# Fitting a helical minibinder to a YdhG-like domain

How does a binder cover a surface that is part oily and part polar? This site on a YdhG-like domain-containing protein from Alphaproteobacteria mixes hydrophobic side chains with charged, flexible loops. Burying the oily parts pays, but any polar group stripped of water needs a new partner.

Target sequence: MAEAIGTFDQIVALAPRHEAVLRALRALALALHPGLVEVSRPGDRAVSWGWGSKKLSEAYACALPYRDHVNLAFYRGADLLDPEGLLRGTGKAMRHVPLTAPEQVDAPAIRALLVAAREERRHALRLDAATA

Starting binder, 91 residues: DILAEYEAAVEEVEDEDRRRTLERFLRSPLSRRQLRELIARRRSPDEDEAEEMTLAALELGMIFEALAEGELTPAQFEEATDELFREVGLA

The predicted pose of the binder on its target:
């Protein structure tokens, strides 16, 4: 696809007031999944994290910066346990968490959602732990 | 170009009924107008609208994938896409 695949820094440049949140999310995702595949799409104003580069089938999360917040979105968020009620959204599959400060990224519930999303997609793609 | 992405993905769907359902959706003048509006409104100067349309576009992709993978029937796909466009005012 010739859509403008770019860099994480380009996504930050589109929303510089959210740099701290975006970098905190990226750092957390990498800490939880060092081998993740990150795809930055400036045309979509989004960065995604997944087991491969296919957005719809292989990504499990993305960050969507807006004027006043960043949505941490989960492509199959409706399948995720959310005991603290952080997830928003009314679609069949997608859910998201609005974030306004990097400290929110440190919440154990955010970590748990990312791990659950990672594992949901790993199982769906039939990847075993040896390929993580 | 979301339309080009969908058209390329349809070619990879092996099940004939599901592939034809997706092709019919993408060739429909109504669906194409709805898709063009959705794409355009992701760049709305109204940020609430832009956020809503961006999330709707991602959800549409998930509905498309669910049909392609056999998680939805053609009737369920049509209902889900109709509901999605109705929810965002593009019915």
């Amino acid at each position: 696809m010739a859509e403008a695949i770019g860099t994480f820094d380009q996504i930050v440049a589109l929303a510089p007031r959210h740099e701290a949140v975006l970098r905190a999310l990226r750092a957390l995702a990498l800490a939880l999944h060092p081998g993740l595949v990150e795809v930055s799409r400036p045309g979509d104003r989004a960065v995604s994290w997944g087991w491969g580069s296919k957005k719809l089938s292989e990504a499990y999360a993305c960050a969507l910066p807006y004027r006043d917040h960043v949505n941490l979105a989960f492509y199959r968020g409706a399948d995720l346990l959310d005991p603290e009620g952080l997830l928003r959204g009314t679609g069949k599959a997608m859910r998201h968490v609005p974030l306004t400060a990097p400290e929110q990224v440190d919440a154990p519930a955010i970590r748990a959602l990312l791990v659950a999303a990672r594992e949901e997609r790993r199982h769906a793609l039939r990847l075993d732990a040896a390929t993580a | 170009d979301i339309l080009a992405e969908y058209e390329a993905a349809v070619e990879e769907v092996e099940d004939e009924d599901r592939r034809r359902t997706l092709e019919r959706f993408l060739r429909s003048p109504l669906s194409r107008r709805q898709l063009r509006e959705l794409i355009a409104r992701r760049r709305s100067p109204d940020e609430d609208e832009a956020e809503e349309m961006t999330l709707a576009a991602l959800e549409l992709g998930m509905i498309f994938e669910a049909l392609a993978e056999g998680e939805l029937t053609p009737a369920q796909f049509e209902e889900a896409t109709d509901e999605l466009f109705r929810e965002v005012g593009l019915a």

All structures and binding effects here come from computation, and none has been measured. Each variant is built from the best design so far, called the parent sequence, and is compared with it.

## 1. Positions 12 and 51

The edits are E to D at position 12 and E to D at position 51. Binder E12 only grazes target K54, while E51 lies against target Y66 and hydrogen-bonds to H69 and N71. What is the expected effect on binding?

Result: Binding is expected to fall sharply, and no reliable complex emerges. Aspartate keeps the charge but is one carbon shorter, so D51 may not reach its partners, though the edits are not separated here.

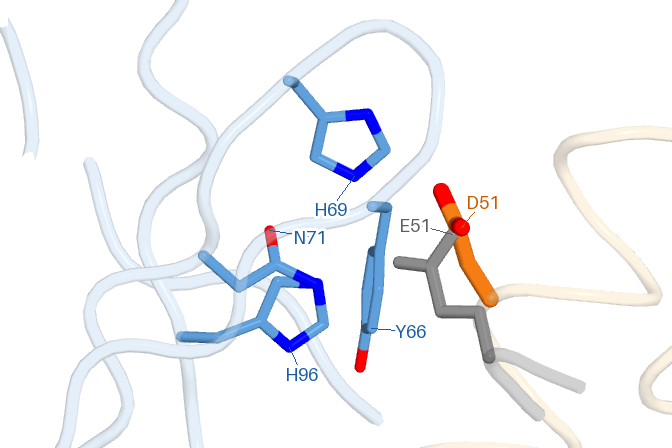
E to D at position 51 near target Y66, H69, N71 and H96, with the old side chain gray, the new one orange and target residues blue. In every panel, a dashed line is a polar contact in that particular model; the text counts only contacts that most of the models share.

## 2. Positions 54 and 61

Next come T to Y at position 54 and G to V at position 61. Binder T54 brushes target L64 and Y66, and G61 brushes target L56. How does this variant compare with the parent sequence?

Result: Its predicted affinity falls far short, with no trustworthy placement on the target. Both edits add bulk close to the target, and either could hold the helix away.

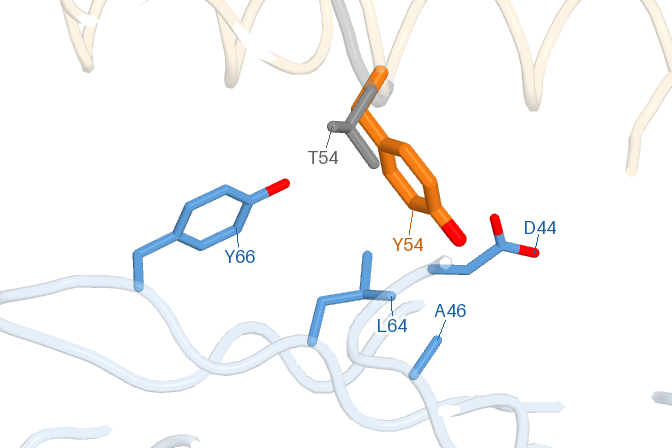
T to Y at position 54, with target D44, A46, L64 and Y66.

## 3. Position 51

The edit is E to P at position 51, in the binder's fourth helix, where the glutamate meets target Y66, H69 and N71. Is binding worse or better?

Result: Far worse, by prediction, and the binding mode becomes uncertain. Proline cannot make the glutamate's hydrogen bonds and also disrupts helices, so lost chemistry and a distorted backbone may both contribute.

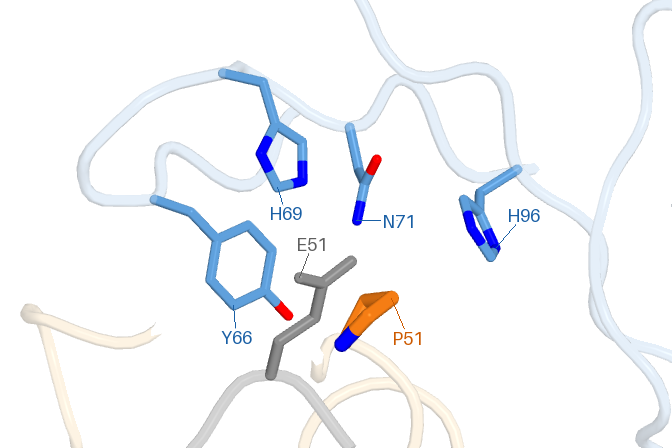
E to P at position 51, with target Y66, H69, N71 and H96.

## 4. Positions 51 and 59

This variant has E to R at position 51 and E to L at position 59. Binder E51 bonds to target H69 and N71. Binder E59 nestles against the target loop from G91 to M94, hydrogen-bonding to the backbone of K92, A93 and M94. Does the variant gain or lose affinity?

Result: It loses a great deal of predicted affinity, and no dependable complex forms. Arginine reverses the charge and leucine's side chain cannot hydrogen-bond, so either edit might suffice.

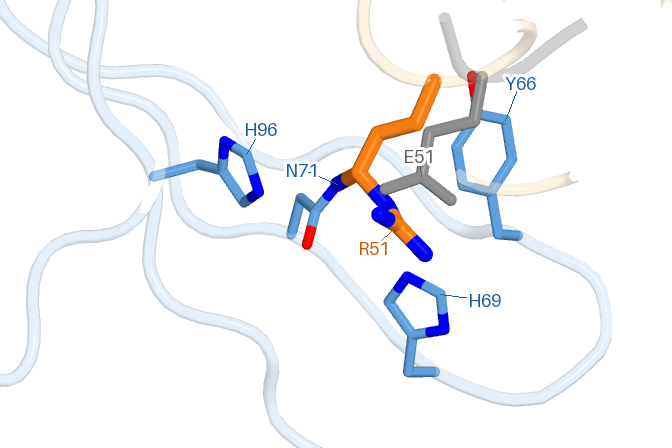
E to R at position 51, with target Y66, H69, N71 and H96.

## 5. Positions 62 and 69

Consider M to F at position 62 with E to D at position 69. Binder M62 rests on target Y75, R76, A93 and M94, and E69 forms a salt bridge with R76. Is the binder likely to become stickier?

Result: No, it is predicted to be less sticky. F62 keeps the other contacts but loses target M94, as does binder E59, and D69 has no lasting partner. A rigid ring may fit less well than flexible methionine, although the lost salt bridge could also matter.

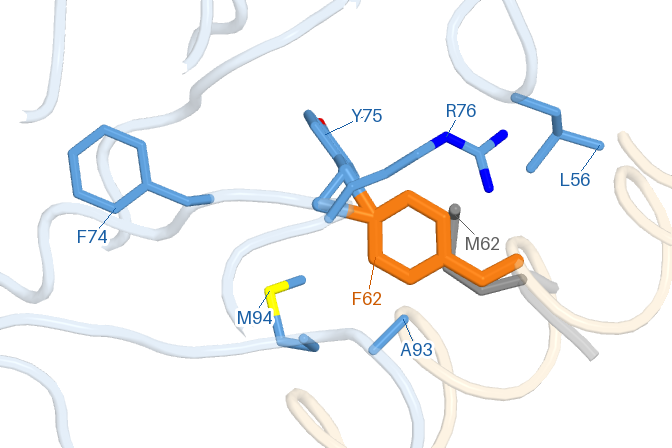
M to F at position 62, with target L56, F74, Y75, R76, A93 and M94.

## 6. Position 55

The edit is L to Y at position 55, in the fourth helix. The leucine makes only glancing contact with target L64, N71 and H96. What effect should we expect?

Result: Binding is expected to improve greatly, and this variant becomes the parent sequence. Y55 presses against target L64, M94 and H96 and hydrogen-bonds to N71. Binder L58 gains contact with target K55 and Y75, while the salt bridges from binder E5 and R42 disappear. Tyrosine probably fills space that leucine leaves empty, with a ring for the oily surface and a hydroxyl for its polar edge.

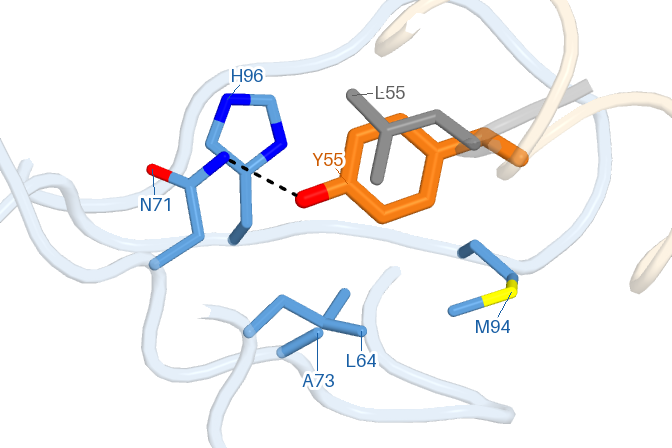
L to Y at position 55, with target L64, N71, A73, M94 and H96.

## 7. Positions 1 and 47

The edits are D to G at position 1 and E to Y at position 47. Binder D1 has no stable target contact. E47 lies against target Y66 and R67, forming a salt bridge with R67 and a hydrogen bond to its backbone. How does the variant measure up?

Result: It falls far below the parent sequence in modelled affinity. G1 remains unengaged, and Y47 touches R67 without those polar bonds, while binder L58, E59 and M62 also shed contacts. Position 47 is the likelier cause, though it is not isolated.

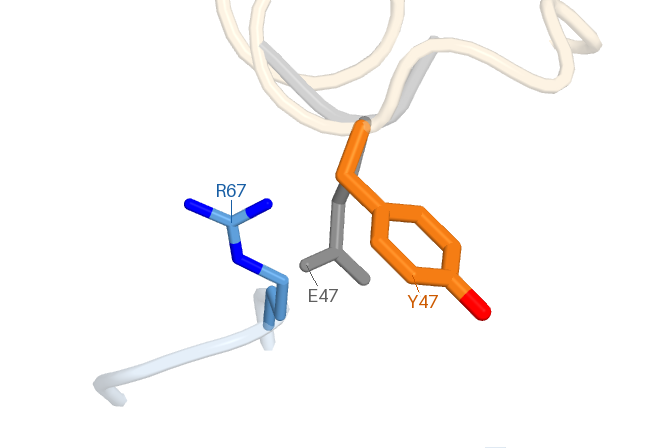
E to Y at position 47 beside target R67, with the old binder laid onto the new pose.

## 8. Position 59

Take E to D at position 59, where the glutamate bonds to the backbone of target K92, A93 and M94. Is binding worse or better?

Result: Worse, in the prediction. D59 still bonds to A93 and M94, but loses the bond to K92 and its close fit against K92 and A93. Binder E83 also loses a salt bridge with K92. Since the charge is unchanged, reach seems to matter.

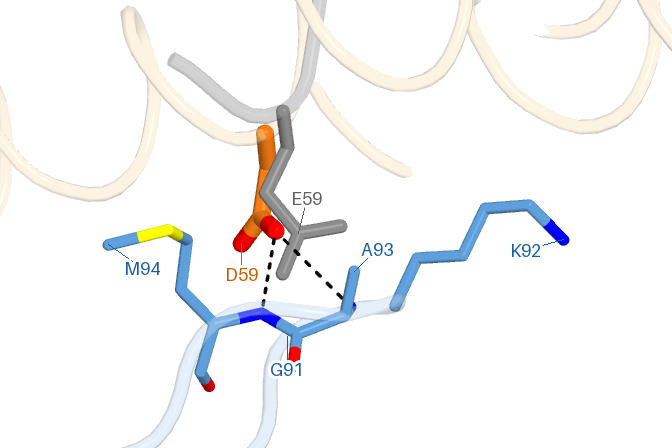
E to D at position 59, with target G91, K92, A93 and M94.

## 9. Positions 47 and 55

Here we have E to L at position 47 and Y to F at position 55. Binder E47 holds target R67 through charge and a backbone bond. Y55 covers target L64, M94 and H96 and bonds to N71. Is affinity gained or lost?

Result: Much computed affinity is lost. L47 merely leans on R67. F55 covers the same patch but cannot hydrogen-bond to N71, and binder L58 loses target K55 and Y75. Oily contact alone appears insufficient, though we cannot divide the loss between the edits.

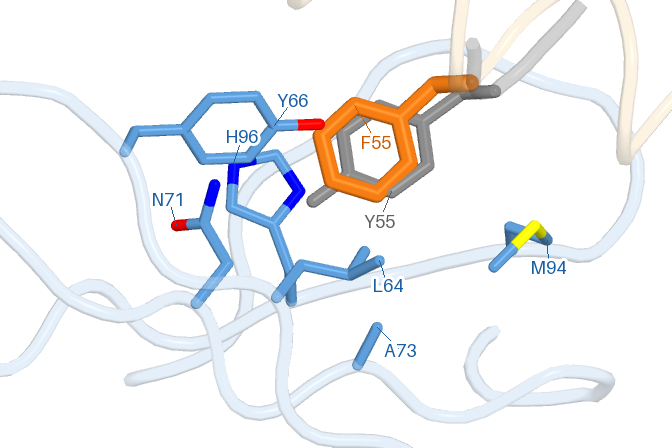
Y to F at position 55, with target L64, Y66, N71, A73, M94 and H96.

## 10. Positions 9 and 69

The edits are A to I at position 9, in the first helix, and E to Q at position 69, in the fourth. Neither old residue keeps a target contact in the current parent sequence. Will the binder be stickier?

Result: Yes, it is predicted to be stickier, and both edits carry forward. I9 just reaches target L56, Q69 skims S57, and binder E5 regains its salt bridge with target K55. Extra hydrophobic cover may help, but such light contacts do not fully explain the gain or show which edit supplies it.

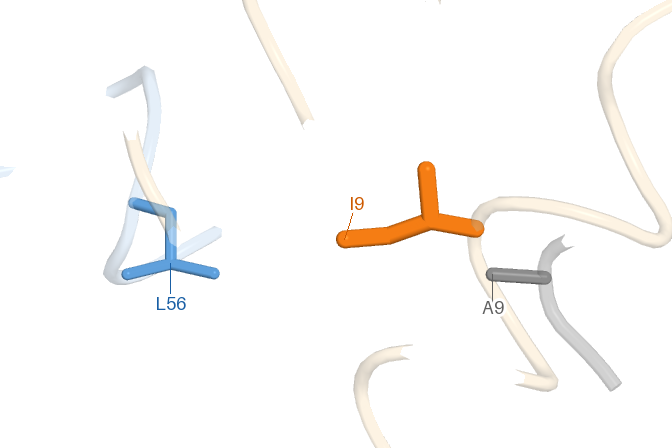
A to I at position 9, with target L56.

## 11. Positions 2 and 64

Now try I to L at position 2 and F to V at position 64. Neither binder residue has a persistent target contact. What is the expected effect?

Result: Essentially none is expected, and the parent sequence stays. L2 and V64 also remain off the interface, which probably explains the tolerance.

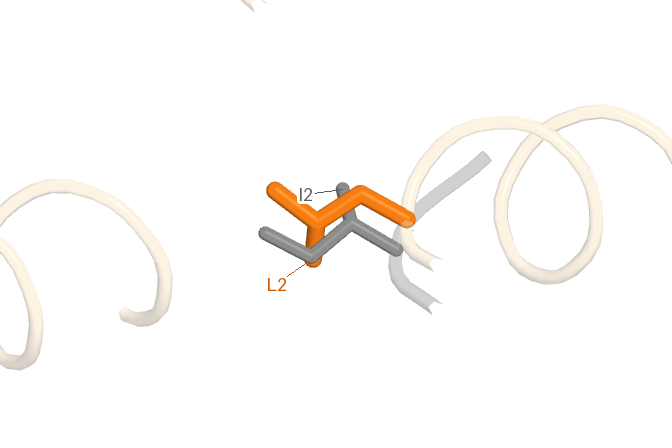
I to L at position 2, with no target residue near enough to draw.

## 12. Positions 55 and 61

The edits are Y to K at position 55 and G to L at position 61. Binder Y55 sits on target L64, M94 and H96 and bonds to N71, while G61 grazes target L56. How does the variant compare?

Result: It is predicted to trail the parent sequence badly, with no credible bound arrangement. Lysine puts a charge on a largely oily patch, and leucine may crowd target L56. Either could be responsible.

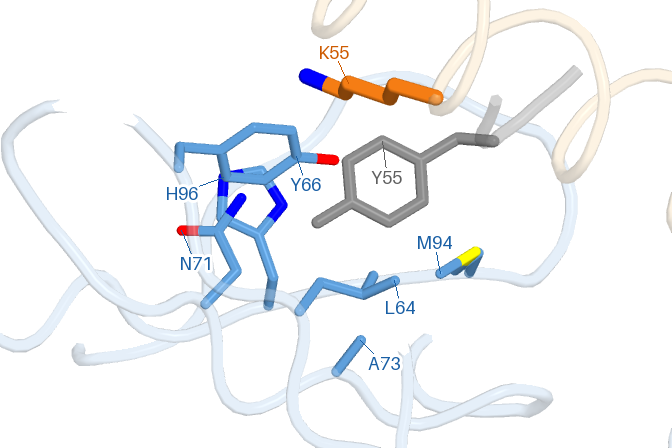
Y to K at position 55, with target L64, Y66, N71, A73, M94 and H96.

## 13. Positions 10 and 50

This variant has V to A at position 10 and A to L at position 50. Neither binder residue touches the target consistently. Is binding worse or better?

Result: Neither; predicted binding is about the same, and the edits are not kept. A10 makes no contact, while L50 now rests against target Y66. An added contact evidently need not bring a net gain.

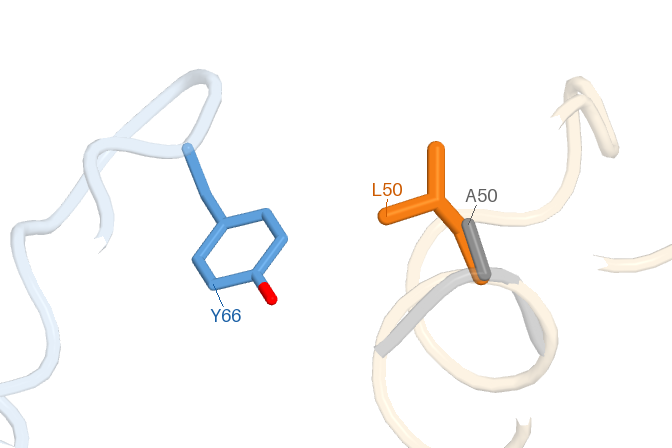
A to L at position 50, with target Y66.

## 14. Position 47

The edit is E to F at position 47. The glutamate lies along target Y66 and R67 and bonds to the R67 backbone. Does affinity rise or fall?

Result: Predicted affinity falls. F47 touches R67 but gives up Y66 and the backbone bond, and binder Y55 shifts its hydrogen bond from target N71 to H96. Together with the tyrosine and leucine variants, this suggests that bulk cannot replace the carboxylate here.

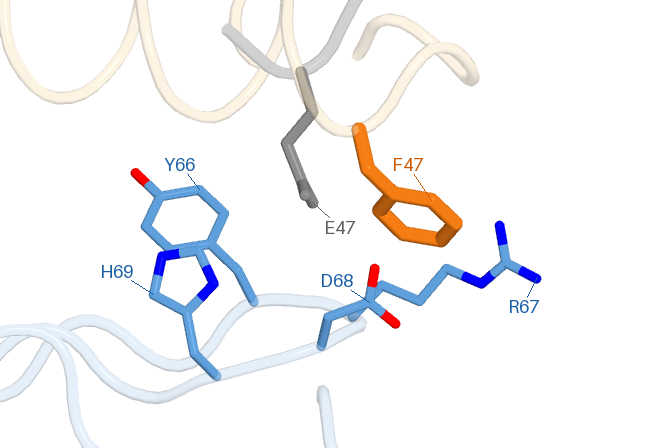
E to F at position 47, with target Y66, R67, D68 and H69.

## 15. Positions 59 and 83

Consider E to Y at position 59 and E to A at position 83. Binder E59 grips the backbone of target K92, A93 and M94, whereas E83 now has no regular partner. Is a stickier binder likely?

Result: No, it is predicted to be far less sticky. Y59 leans on K92 and A93 without bonding to their backbone, and A83 stays unengaged. The lost backbone bonds are the likeliest cause.

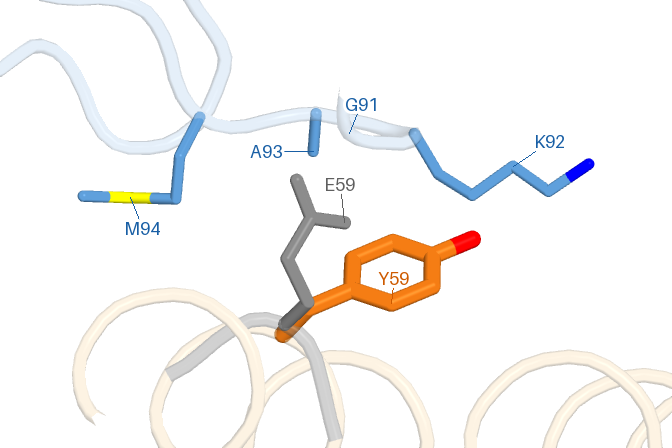
E to Y at position 59, with target G91, K92, A93 and M94.

## 16. Position 31

The edit is S to T at position 31, in the binder's third helix, where serine has no lasting target contact. What should happen to binding?

Result: It is expected to stay about the same, so the parent sequence stands. T31 does not engage the target either, and its extra methyl group presumably goes unnoticed.

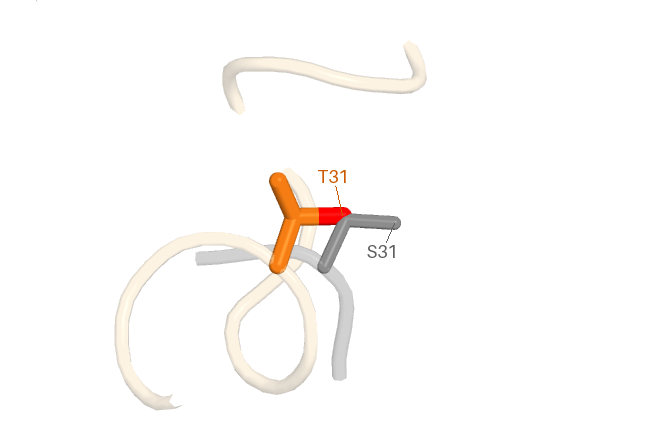
S to T at position 31, with no target residue within drawing range.

## 17. Position 12

Take E to D at position 12 alone. In the current parent sequence, binder E12 forms a salt bridge with target K54. How do the two designs compare?

Result: They match closely in predicted affinity, and the edit is not adopted. D12 loses the bridge, which therefore seems worth little. This points to position 51 as the trouble in variant 1, although that variant has a different parent sequence.

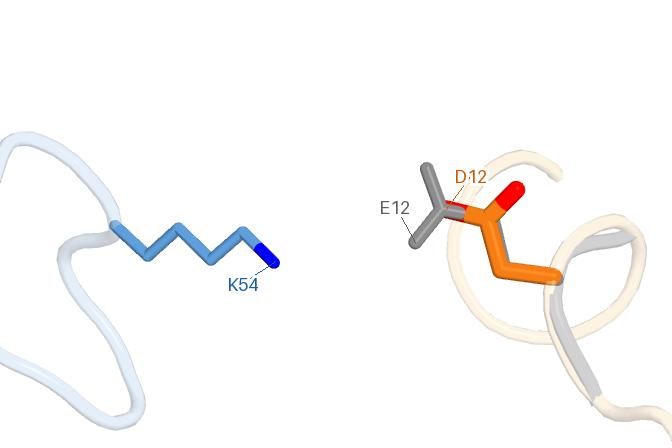
E to D at position 12, with target K54.

## 18. Positions 59 and 61

The edits are E to R at position 59 and G to V at position 61. Binder E59 bonds to the backbone of target K92, A93 and M94, and G61 lightly touches target L56. Better or worse?

Result: Much worse, as modelled, with no convincing complex. Arginine donates hydrogen bonds where glutamate accepts them, and valine may add crowding. Position 61 is never edited alone, so its share is uncertain.

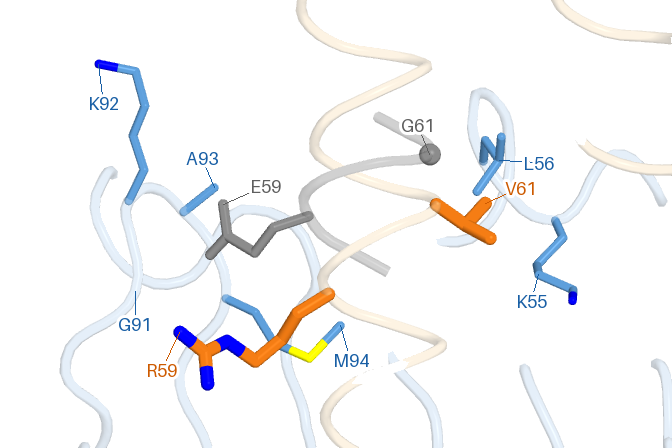
E to R at position 59 and G to V at position 61, with target K55, L56, G91, K92, A93 and M94.

## 19. Position 59

The edit is E to A at position 59, where the glutamate fits against the target's G91 to M94 loop and bonds to its backbone. Is affinity gained or lost?

Result: The predicted loss is large. A59 retains only a faint contact with M94. Alanine suits helices and adds no bulk, so the loss probably reflects the missing glutamate interactions themselves.

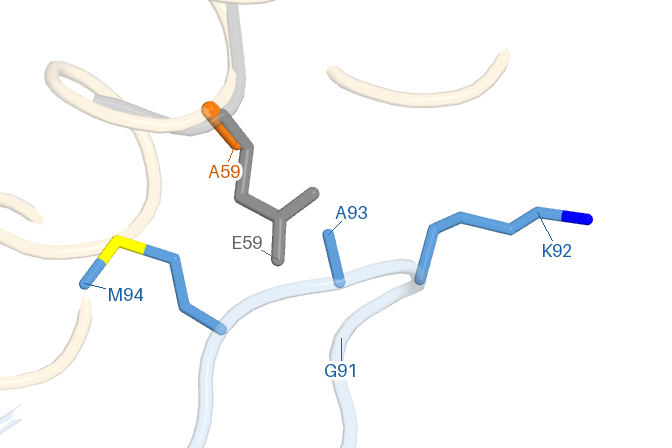
E to A at position 59, with target G91, K92, A93 and M94.

## What this target asks of a binder

The best design is variant 10, which carries L to Y at position 55, A to I at position 9 and E to Q at position 69. It is predicted to bind far better than the starting binder, with a confidently modelled interface.

Final sequence: DILAEYEAIVEEVEDEDRRRTLERFLRSPLSRRQLRELIARRRSPDEDEAEEMTYAALELGMIFEALAQGELTPAQFEEATDELFREVGLA

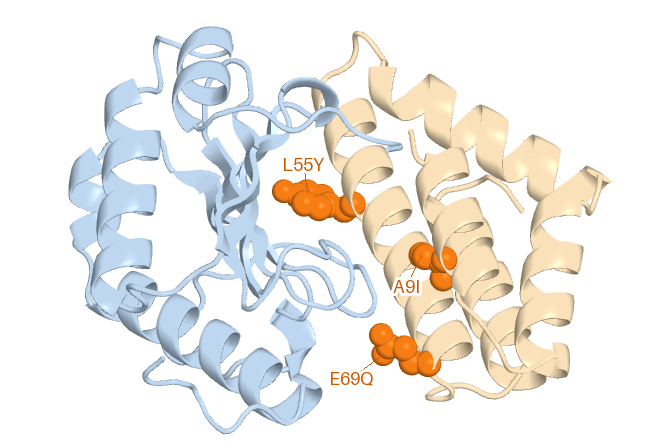
The whole final complex, with the target pale blue, the binder pale orange and side chains that differ from the start as orange spheres.

The predictions favor an interface carried by the binder's fourth helix, with glutamates at three places. E47 meets the backbone of target R67, E51 meets H69 and N71, and E59 meets the backbone of K92, A93 and M94. At position 59, length matters as well as charge, since even aspartate falls short.

Among these anchors, the predictions favor tyrosine at position 55, covering target L64, M94 and H96 while bonding to N71. Binder L58 and M62 extend the hydrophobic contact over target Y75 and M94. I9 and Q69 help as a pair, while the outlying salt bridge from binder E12 appears dispensable.

The predictions argue against shortening the anchoring glutamates or trading them for oily or positive side chains. They also suggest keeping position 54 small, glycine at 61 and methionine at 62, though that evidence comes only from paired edits.